Nanobody design against a Bacillales GlcNAc-PI de-N-acetylase

The target, GlcNAc-PI de-N-acetylase from Bacillales: MLNAGNERILIIAPHSDDEVLGCGGLIERACGLGNQVKVVIAALGDTTFIHSGMKVTADIRKKELSDALSFLGCEDYEVMFEDKEGILDTIPQKQLVSKIDDILMNFKPSMVFIPYPSFHQDHKALFHACMASLRPQPHQNYKLIAMYEYPLIVWQYPRINNAGELFLDLSEKIEMKVKAMKMHVSQIRESQHLISPESIKKWAEKRGMENGCKYAEKYYILRAQLF

The starting nanobody: EVQLVESGGGLVQPGGSLRLSCAASGVTLSTILVGWFRQAPGKGREFVATHIELARNERTNYADSVKGRFTISRDNAGNSVYLQMNSLRAEDTAVYYCLFKIRSSRYPTGYDNYWGQGTQVTVSS

Predicted complex (target, then binder):
Amino acid sequence: MLNAGNERILIIAPHSDDEVLGCGGLIERACGLGNQVKVVIAALGDTTFIHSGMKVTADIRKKELSDALSFLGCEDYEVMFEDKEGILDTIPQKQLVSKIDDILMNFKPSMVFIPYPSFHQDHKALFHACMASLRPQPHQNYKLIAMYEYPLIVWQYPRINNAGELFLDLSEKIEMKVKAMKMHVSQIRESQHLISPESIKKWAEKRGMENGCKYAEKYYILRAQLF
Amino acid sequence: EVQLVESGGGLVQPGGSLRLSCAASGVTLSTILVGWFRQAPGKGREFVATHIELARNERTNYADSVKGRFTISRDNAGNSVYLQMNSLRAEDTAVYYCLFKIRSSRYPTGYDNYWGQGTQVTVSS
């Protein structure tokens, strides 16, 4: 699927770090095989941690994003909205859909990876806008439309029941994904947190067992086209 | 306009060696990745070797079937990329294509892929 080096892969993420959490292995593999990869971050803004009061500026987060993507072999990214993190659900769906439509028209992807929906308002709003933009139309050429996950999927409801399973074997590259996540320095969680660097590796190990390999990244197929 | 010309293909006996060259002209923007791909008769194109040239990530990747036998290299001064192929096998018979991924003038943070025309490698007794 990626070995010909001729795919155009679009990854749409609610926030910076979600692209590594869900697709860090995919980005590294696809870029290393000569495919074109574009990452879209829906919202990136200042963050204040409630208990510490520590503020992480959007500029710091954007540098962390750029560093992580460059490490994975990708320099093509854009941010849809600044200062809208946490409140994408307050943006009219038509406006979200319009921005996604423009990205699709300009990049012309062959494969699109969108977030699995969750109870987080930004993930939910973005998922619905992506689904609206990706509705079947005449003369579409998408080879694959899939959802990506990350360890917090264990705390998500509802499940999409009719999606197929897609795996990327990360057995030789799992440490690249972990290192890329650590480049989101301000987003590193304690070791017991579900999205800590340690937990990401454990989760990849669990998904590897489902696919008969040591480590895997998992996606859910919404639509795929055979040739 | 970017143009890529492969050379160095030919007929070789099993266990022999070949060195493929790909000369790039018209490159005015930075190169992100160079690589080699191949297509055997009746099969799809497949990855052979790539080298990522990003400042934060300089990394070489090889297909499992060629690891330890093939080496990708580059002459930055001459805008050329090479594939040294040793211990050649019948299954290495294919048309070999070079790839340059070059920063796009159309997108502020994008890049475009440029492919060569291909050079035939035949491994036969």

The site combines target loops around Asn3–Gly5, Gly34 and Gly73–Glu75, helical stretches at Glu28–Leu33 and Asp67–Phe71, and the strand residues Gln36 and Asp76. The nanobody's framework meets the N-terminal loop, CDR2 lies along the helices, and CDR3 reaches Gly34–Gln36 and Asp76. Numbering is sequential along each chain, not by an antibody scheme. All structures and binding effects here are computed predictions; none has been measured.

Each round modifies the incumbent, the best design so far.

1. The substitution is Thr109→Val in CDR3, and computed binding goes down. Threonine hydrogen-bonds to target Asp76 through both backbone and side chain. Valine has a similar shape but no hydroxyl, which may explain the loss, although the variant cannot be placed reliably on the target.

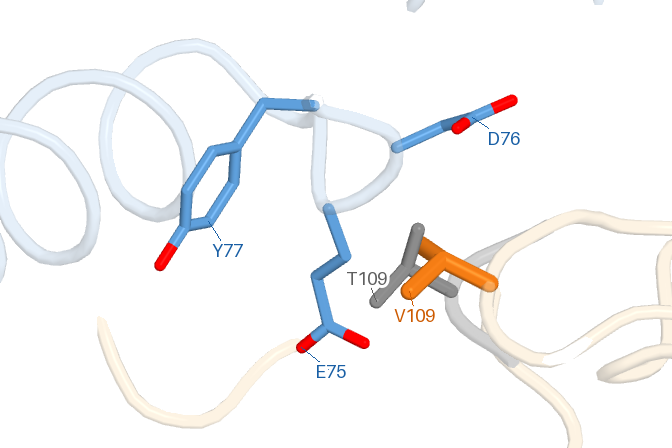
Thr109→Val beside target Glu75, Asp76 and Tyr77, with the old side chain gray, the new one orange and target residues blue. Only one of the repeated predictions is pictured each time, with dashes for its possible hydrogen bonds; the text follows the consensus of the predictions, so the two can differ.

2. With Arg59→Trp in CDR2, predicted affinity falls sharply. Arginine forms a salt bridge with target Glu28, hydrogen-bonds to the Phe71 backbone and rests against Met176, though it lies near the like-charged Lys173. Tryptophan yields no dependable model of the complex, and its neutral ring could not replace the salt bridge.

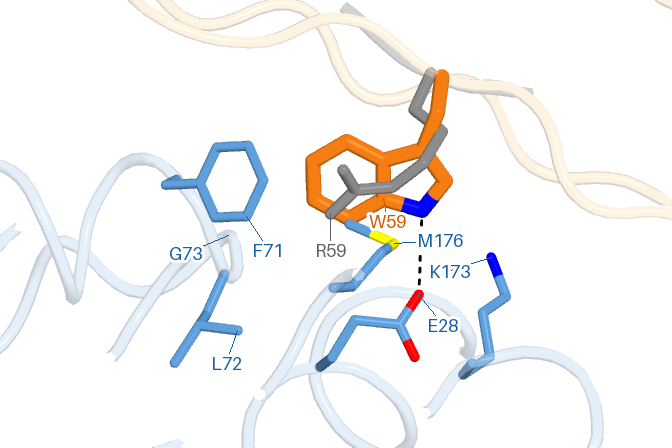
Arg59→Trp among target Glu28, Phe71, Lys173 and Met176.

3. Leu54→Arg/Arg56→Tyr/Leu99→Asp sends computed binding far down. In CDR2, Leu54 lies against target Gly73 and Glu75, and Arg56 pairs with Asp67; in CDR3, Leu99 only grazes Gly34. All three substitutions alter charge, but the new contacts are uncertain and no single change can be blamed.

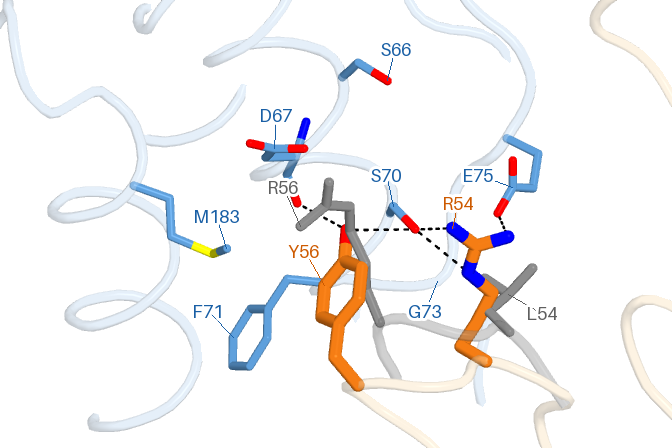
Leu54→Arg/Arg56→Tyr near target Asp67, Ser70, Gly73 and Glu75.

4. For Leu54→Arg/Arg103→Tyr/Tyr107→Phe, predicted affinity falls steeply. Besides replacing Leu54, this removes the CDR3 charge that pairs Arg103 with target Glu75, while Tyr107 has no lasting contact to lose. No reliable binding geometry emerges. Arg54, shared with round 3, is a suspect, but neither round isolates it.

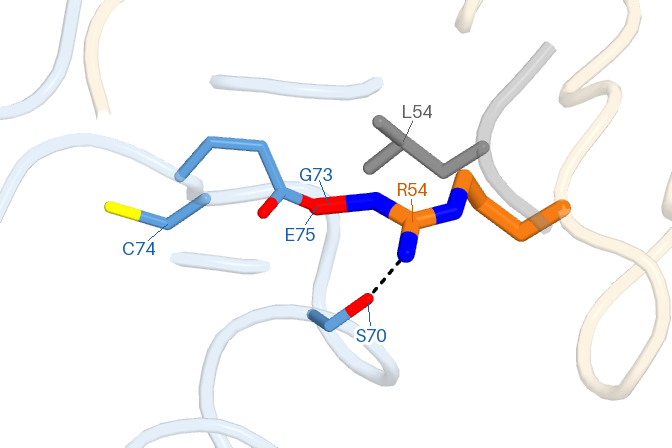
Leu54→Arg beside target Ser70, Gly73, Cys74 and Glu75.

5. This round makes Arg59→Tyr, and computed binding goes down a long way. Tyrosine can donate a hydrogen bond but offers no positive charge to target Glu28, and its contacts cannot be modelled with confidence. The two aromatic replacements together suggest that this position depends on arginine's charge, its flexible reach, or both.

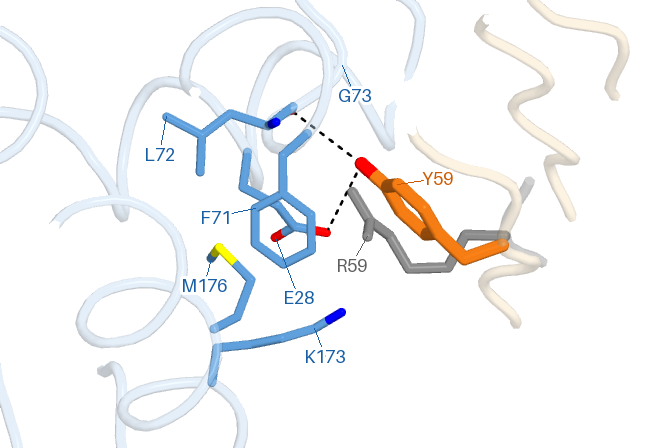
Arg59→Tyr among target Glu28, Phe71, Lys173 and Met176.

6. With Arg56→Gln in CDR2, predicted affinity rises, and the variant becomes the incumbent. Arginine touches target Ser70 and forms a salt bridge with Asp67, but also sits near the positive Lys63. Neutral glutamine keeps the Ser70 contact and gives up both charge interactions. A salt bridge may be worth little when repulsion comes with it.

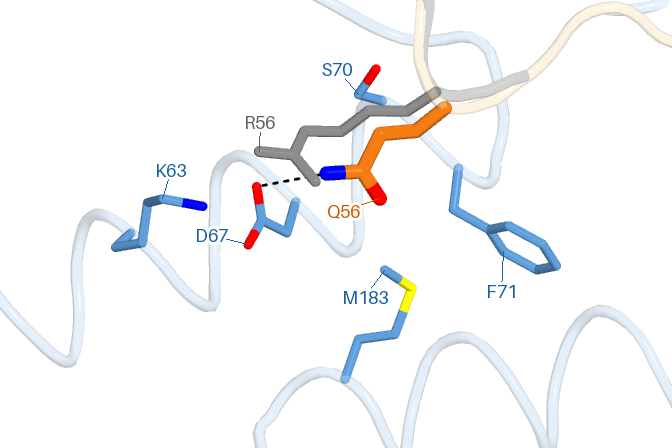
Arg56→Gln near target Lys63, Asp67 and Ser70.

7. Next door, Asn57→Val makes computed binding go up and is carried forward. Asparagine hydrogen-bonds to the backbone of target Phe71 and packs against that residue; valine keeps only the packing. Meanwhile binder Ile52 meets target Gly73, and the Ala55 and Gln56 backbones bond to Ser70, although binder Tyr111 loses contacts with Gln36 and Val37. The branched valine plausibly settles CDR2 into a better-fitting shape.

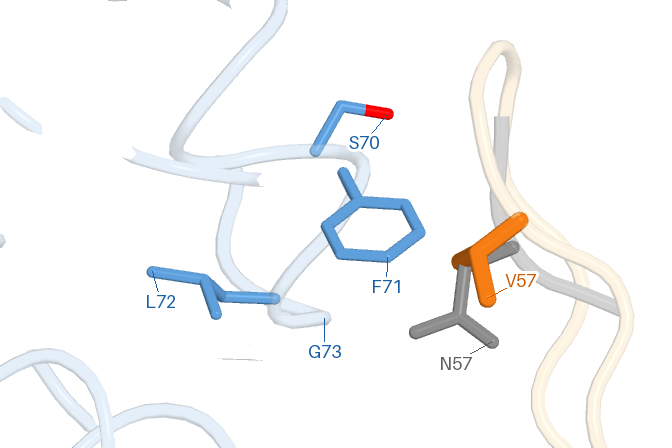
Asn57→Val beside target Ser70, Phe71, Leu72 and Gly73.

8. Predicted affinity falls with Ile32→Leu in CDR1. Neither isomer holds a steady contact with the target. Binder Asn113 gains packing against Gln36, but CDR2 loses contacts with target Asp67, Ser70 and Gly73, so the effect seems indirect.

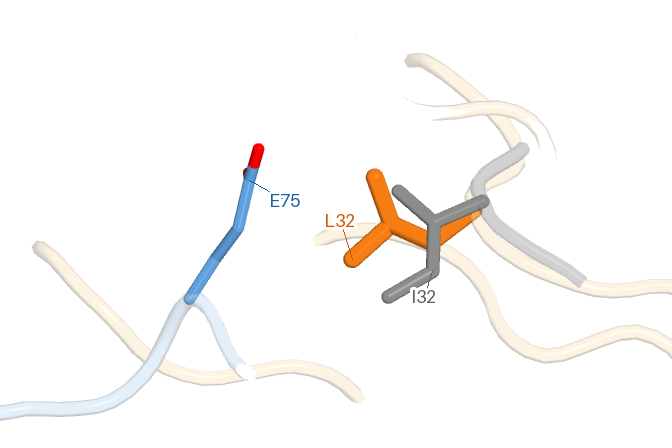
Ile32→Leu near target Glu75.

9. Arg103→Lys in CDR3 leaves computed binding about level, and the incumbent stays. Lysine keeps the charge but loses the salt bridge to target Glu75, with small contact shifts elsewhere. That bridge appears to contribute little.

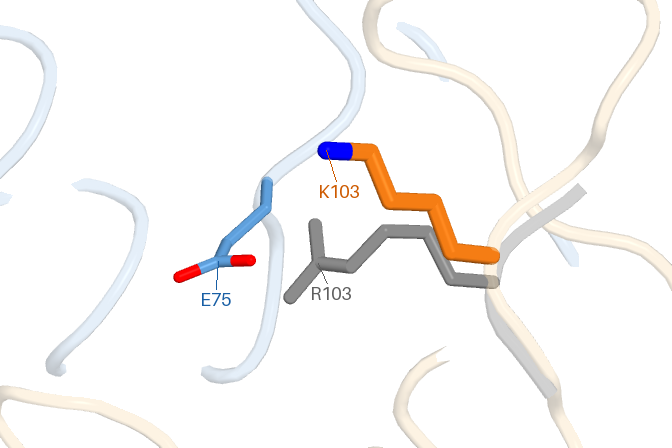
Arg103→Lys near target Glu75.

10. After Leu54→Ser, predicted affinity is essentially unchanged, so the incumbent stands. Leucine's packing against target Ser70, Gly73 and Glu75 gives way to hydrogen bonds with the backbone and side chain of Ser70. Binder Ile32 and Ala55 now reach Glu75, while Tyr111 loses its packing against Asp76. Gains and losses seem to cancel.

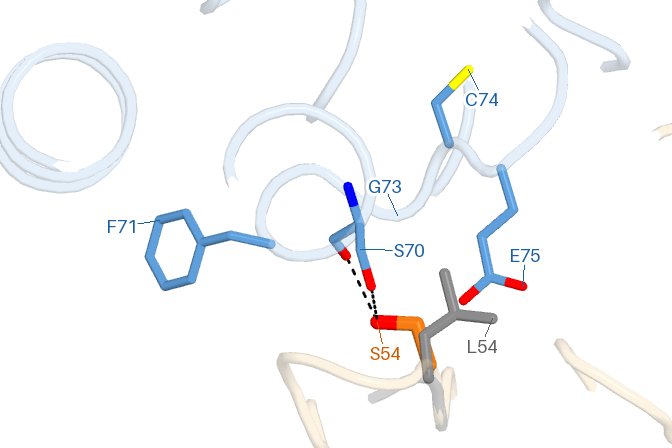
Leu54→Ser beside target Ser70, Gly73 and Glu75.

11. The combination Ile32→Leu/Leu54→Ser/Asp112→Glu makes computed binding go up, and all three substitutions enter the incumbent. Ser54 bonds to target Ser70, both it and Leu32 pack against Glu75, and the Ala55 backbone bonds to Glu75 too. The Arg103 salt bridge and Tyr111's packing against Asp76 disappear. In CDR3, Glu112 merely brushes target Gln36, as aspartate did. Leu32, unfavorable alone, may fit better alongside the smaller Ser54, but a contribution from Glu112 cannot be excluded.

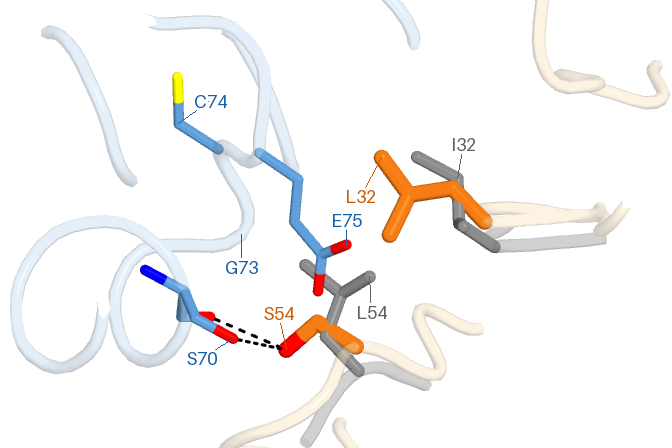
Ile32→Leu/Leu54→Ser near target Ser70, Gly73 and Glu75.

12. With Gln56→His/Tyr107→Phe/Gly110→His, predicted affinity falls. His56 retains the hydrogen bond that glutamine now makes to target Asp67, but loses the Met183 contact and the backbone bond to Ser70. In CDR3, Phe107 gives up tyrosine's faint contacts, and His110 bonds to target Asp76 as Thr109 loses its own bond there. CDR2 also loses contacts with Glu75. The losses apparently outweigh the gains, though the cause cannot be assigned to one substitution.

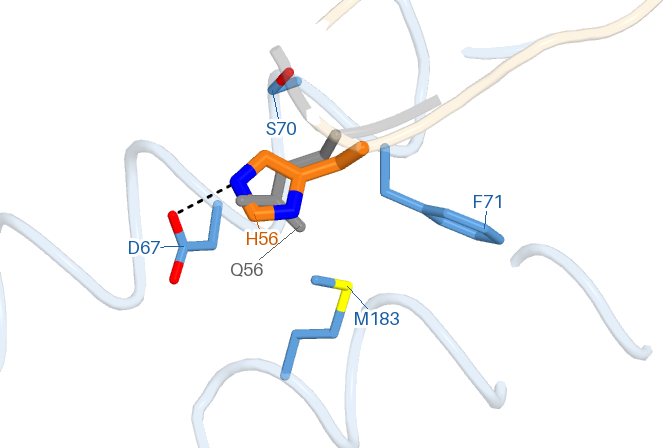
Gln56→His among target Asp67, Ser70, Phe71 and Met183.

13. Computed binding holds roughly steady with Ala55→Pro in CDR2, which is not kept. Alanine's backbone bonds to target Ser70 and Glu75, whereas proline, lacking an amide hydrogen, only skims them. The contacts do not explain why this costs so little.

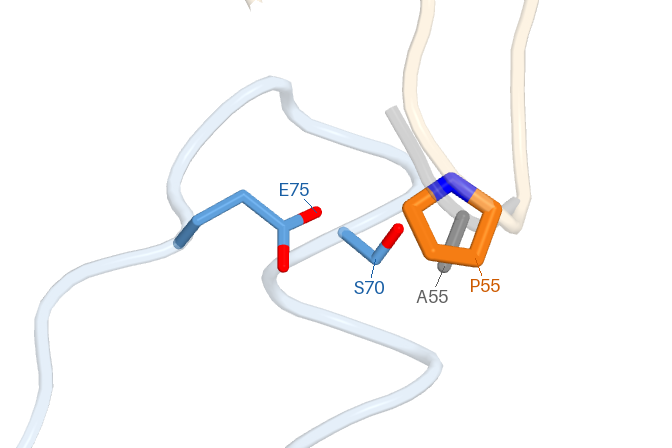
Ala55→Pro beside target Ser70 and Glu75.

14. Gly110→Ala in CDR3 scarcely moves predicted affinity, and glycine stays. Either residue lightly touches target Asp76. The added methyl seems tolerated, even though binder Thr109 loses a hydrogen bond to Asp76 and Ser54 its packing against Glu75. That bond alone may therefore not explain round 1.

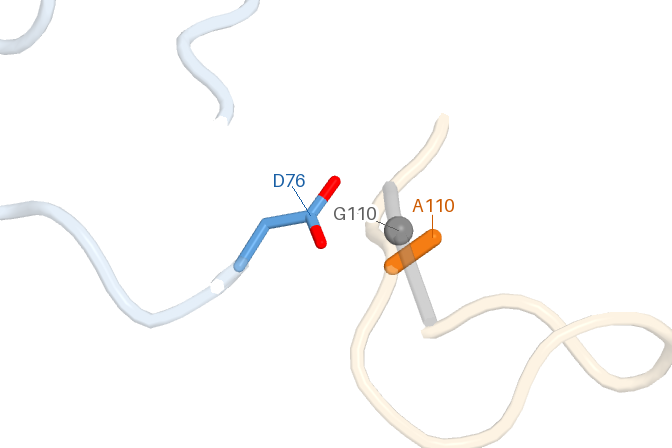
Gly110→Ala near target Asp76.

15. With Glu53→Asp in CDR2, computed binding is about the same, and the incumbent remains. The side chain shortens but keeps its charge, and neither version steadily engages the target.

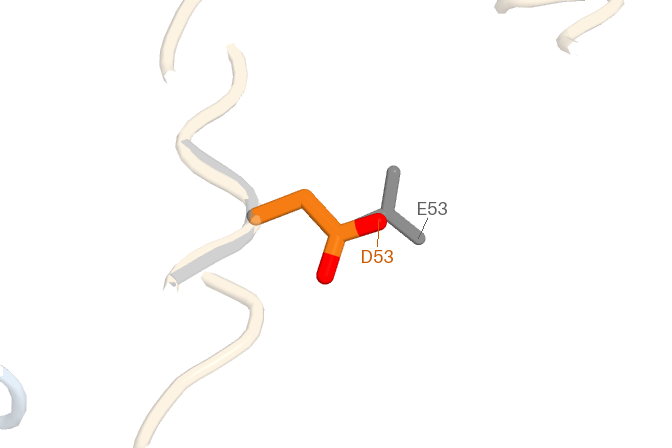
Glu53→Asp, with no target residue close enough to be drawn.

16. Glu112→Gln in CDR3 leaves predicted affinity much as it was and is not adopted. Both residues just graze target Gln36, and binder Thr109 again loses a bond to Asp76. The negative charge at position 112 appears dispensable.

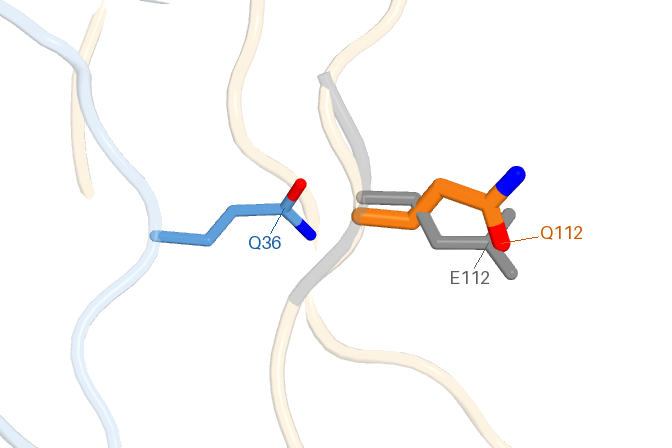
Glu112→Gln near target Gln36.

The best design overall comes from round 11 and carries Ile32→Leu/Leu54→Ser/Arg56→Gln/Asn57→Val/Asp112→Glu. Its predicted affinity is far above that of the start, and its interface is modelled with confidence.

The final sequence: EVQLVESGGGLVQPGGSLRLSCAASGVTLSTLLVGWFRQAPGKGREFVATHIESAQVERTNYADSVKGRFTISRDNAGNSVYLQMNSLRAEDTAVYYCLFKIRSSRYPTGYENYWGQGTQVTVSS

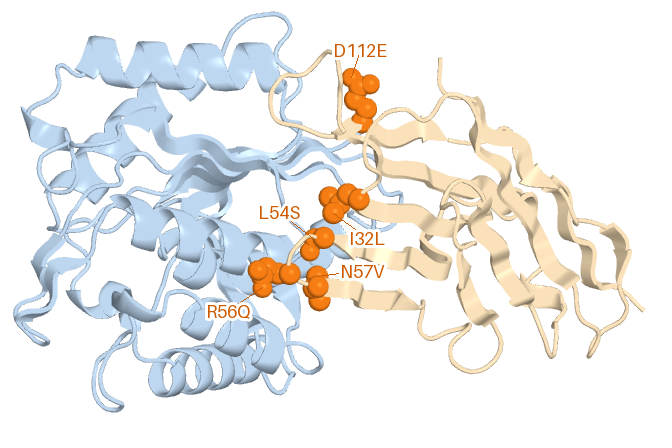
The whole final complex, with the target pale blue, the binder pale orange and the side chains that differ from the start as orange spheres.

Against this target, the predictions favor a CDR2 that fits closely around Ser70 and Phe71. On the binder, that means arginine at 59 to pair with target Glu28, a small branched hydrophobe at 57, and neutral, polar glutamine at 56. A small hydroxyl side chain at 54 and leucine at 32, both touching target Glu75, are favored in combination, as introduced with Glu112. Threonine is preferred to valine at 109, beside target Asp76.

Binder Arg45, Phe47, Thr50, Lys101 and Asn113 hydrogen-bond to the target backbone at Asn3–Gly5 and Gly32–Asn35 in both the starting and final models, though no round tests them. Positions 53, 55, 103, 110 and 112 each tolerate the single substitution tried. The predictions disfavor aromatic residues at 59, Leu32 on its own, and the tested combinations containing Arg54 or histidines at 56 and 110.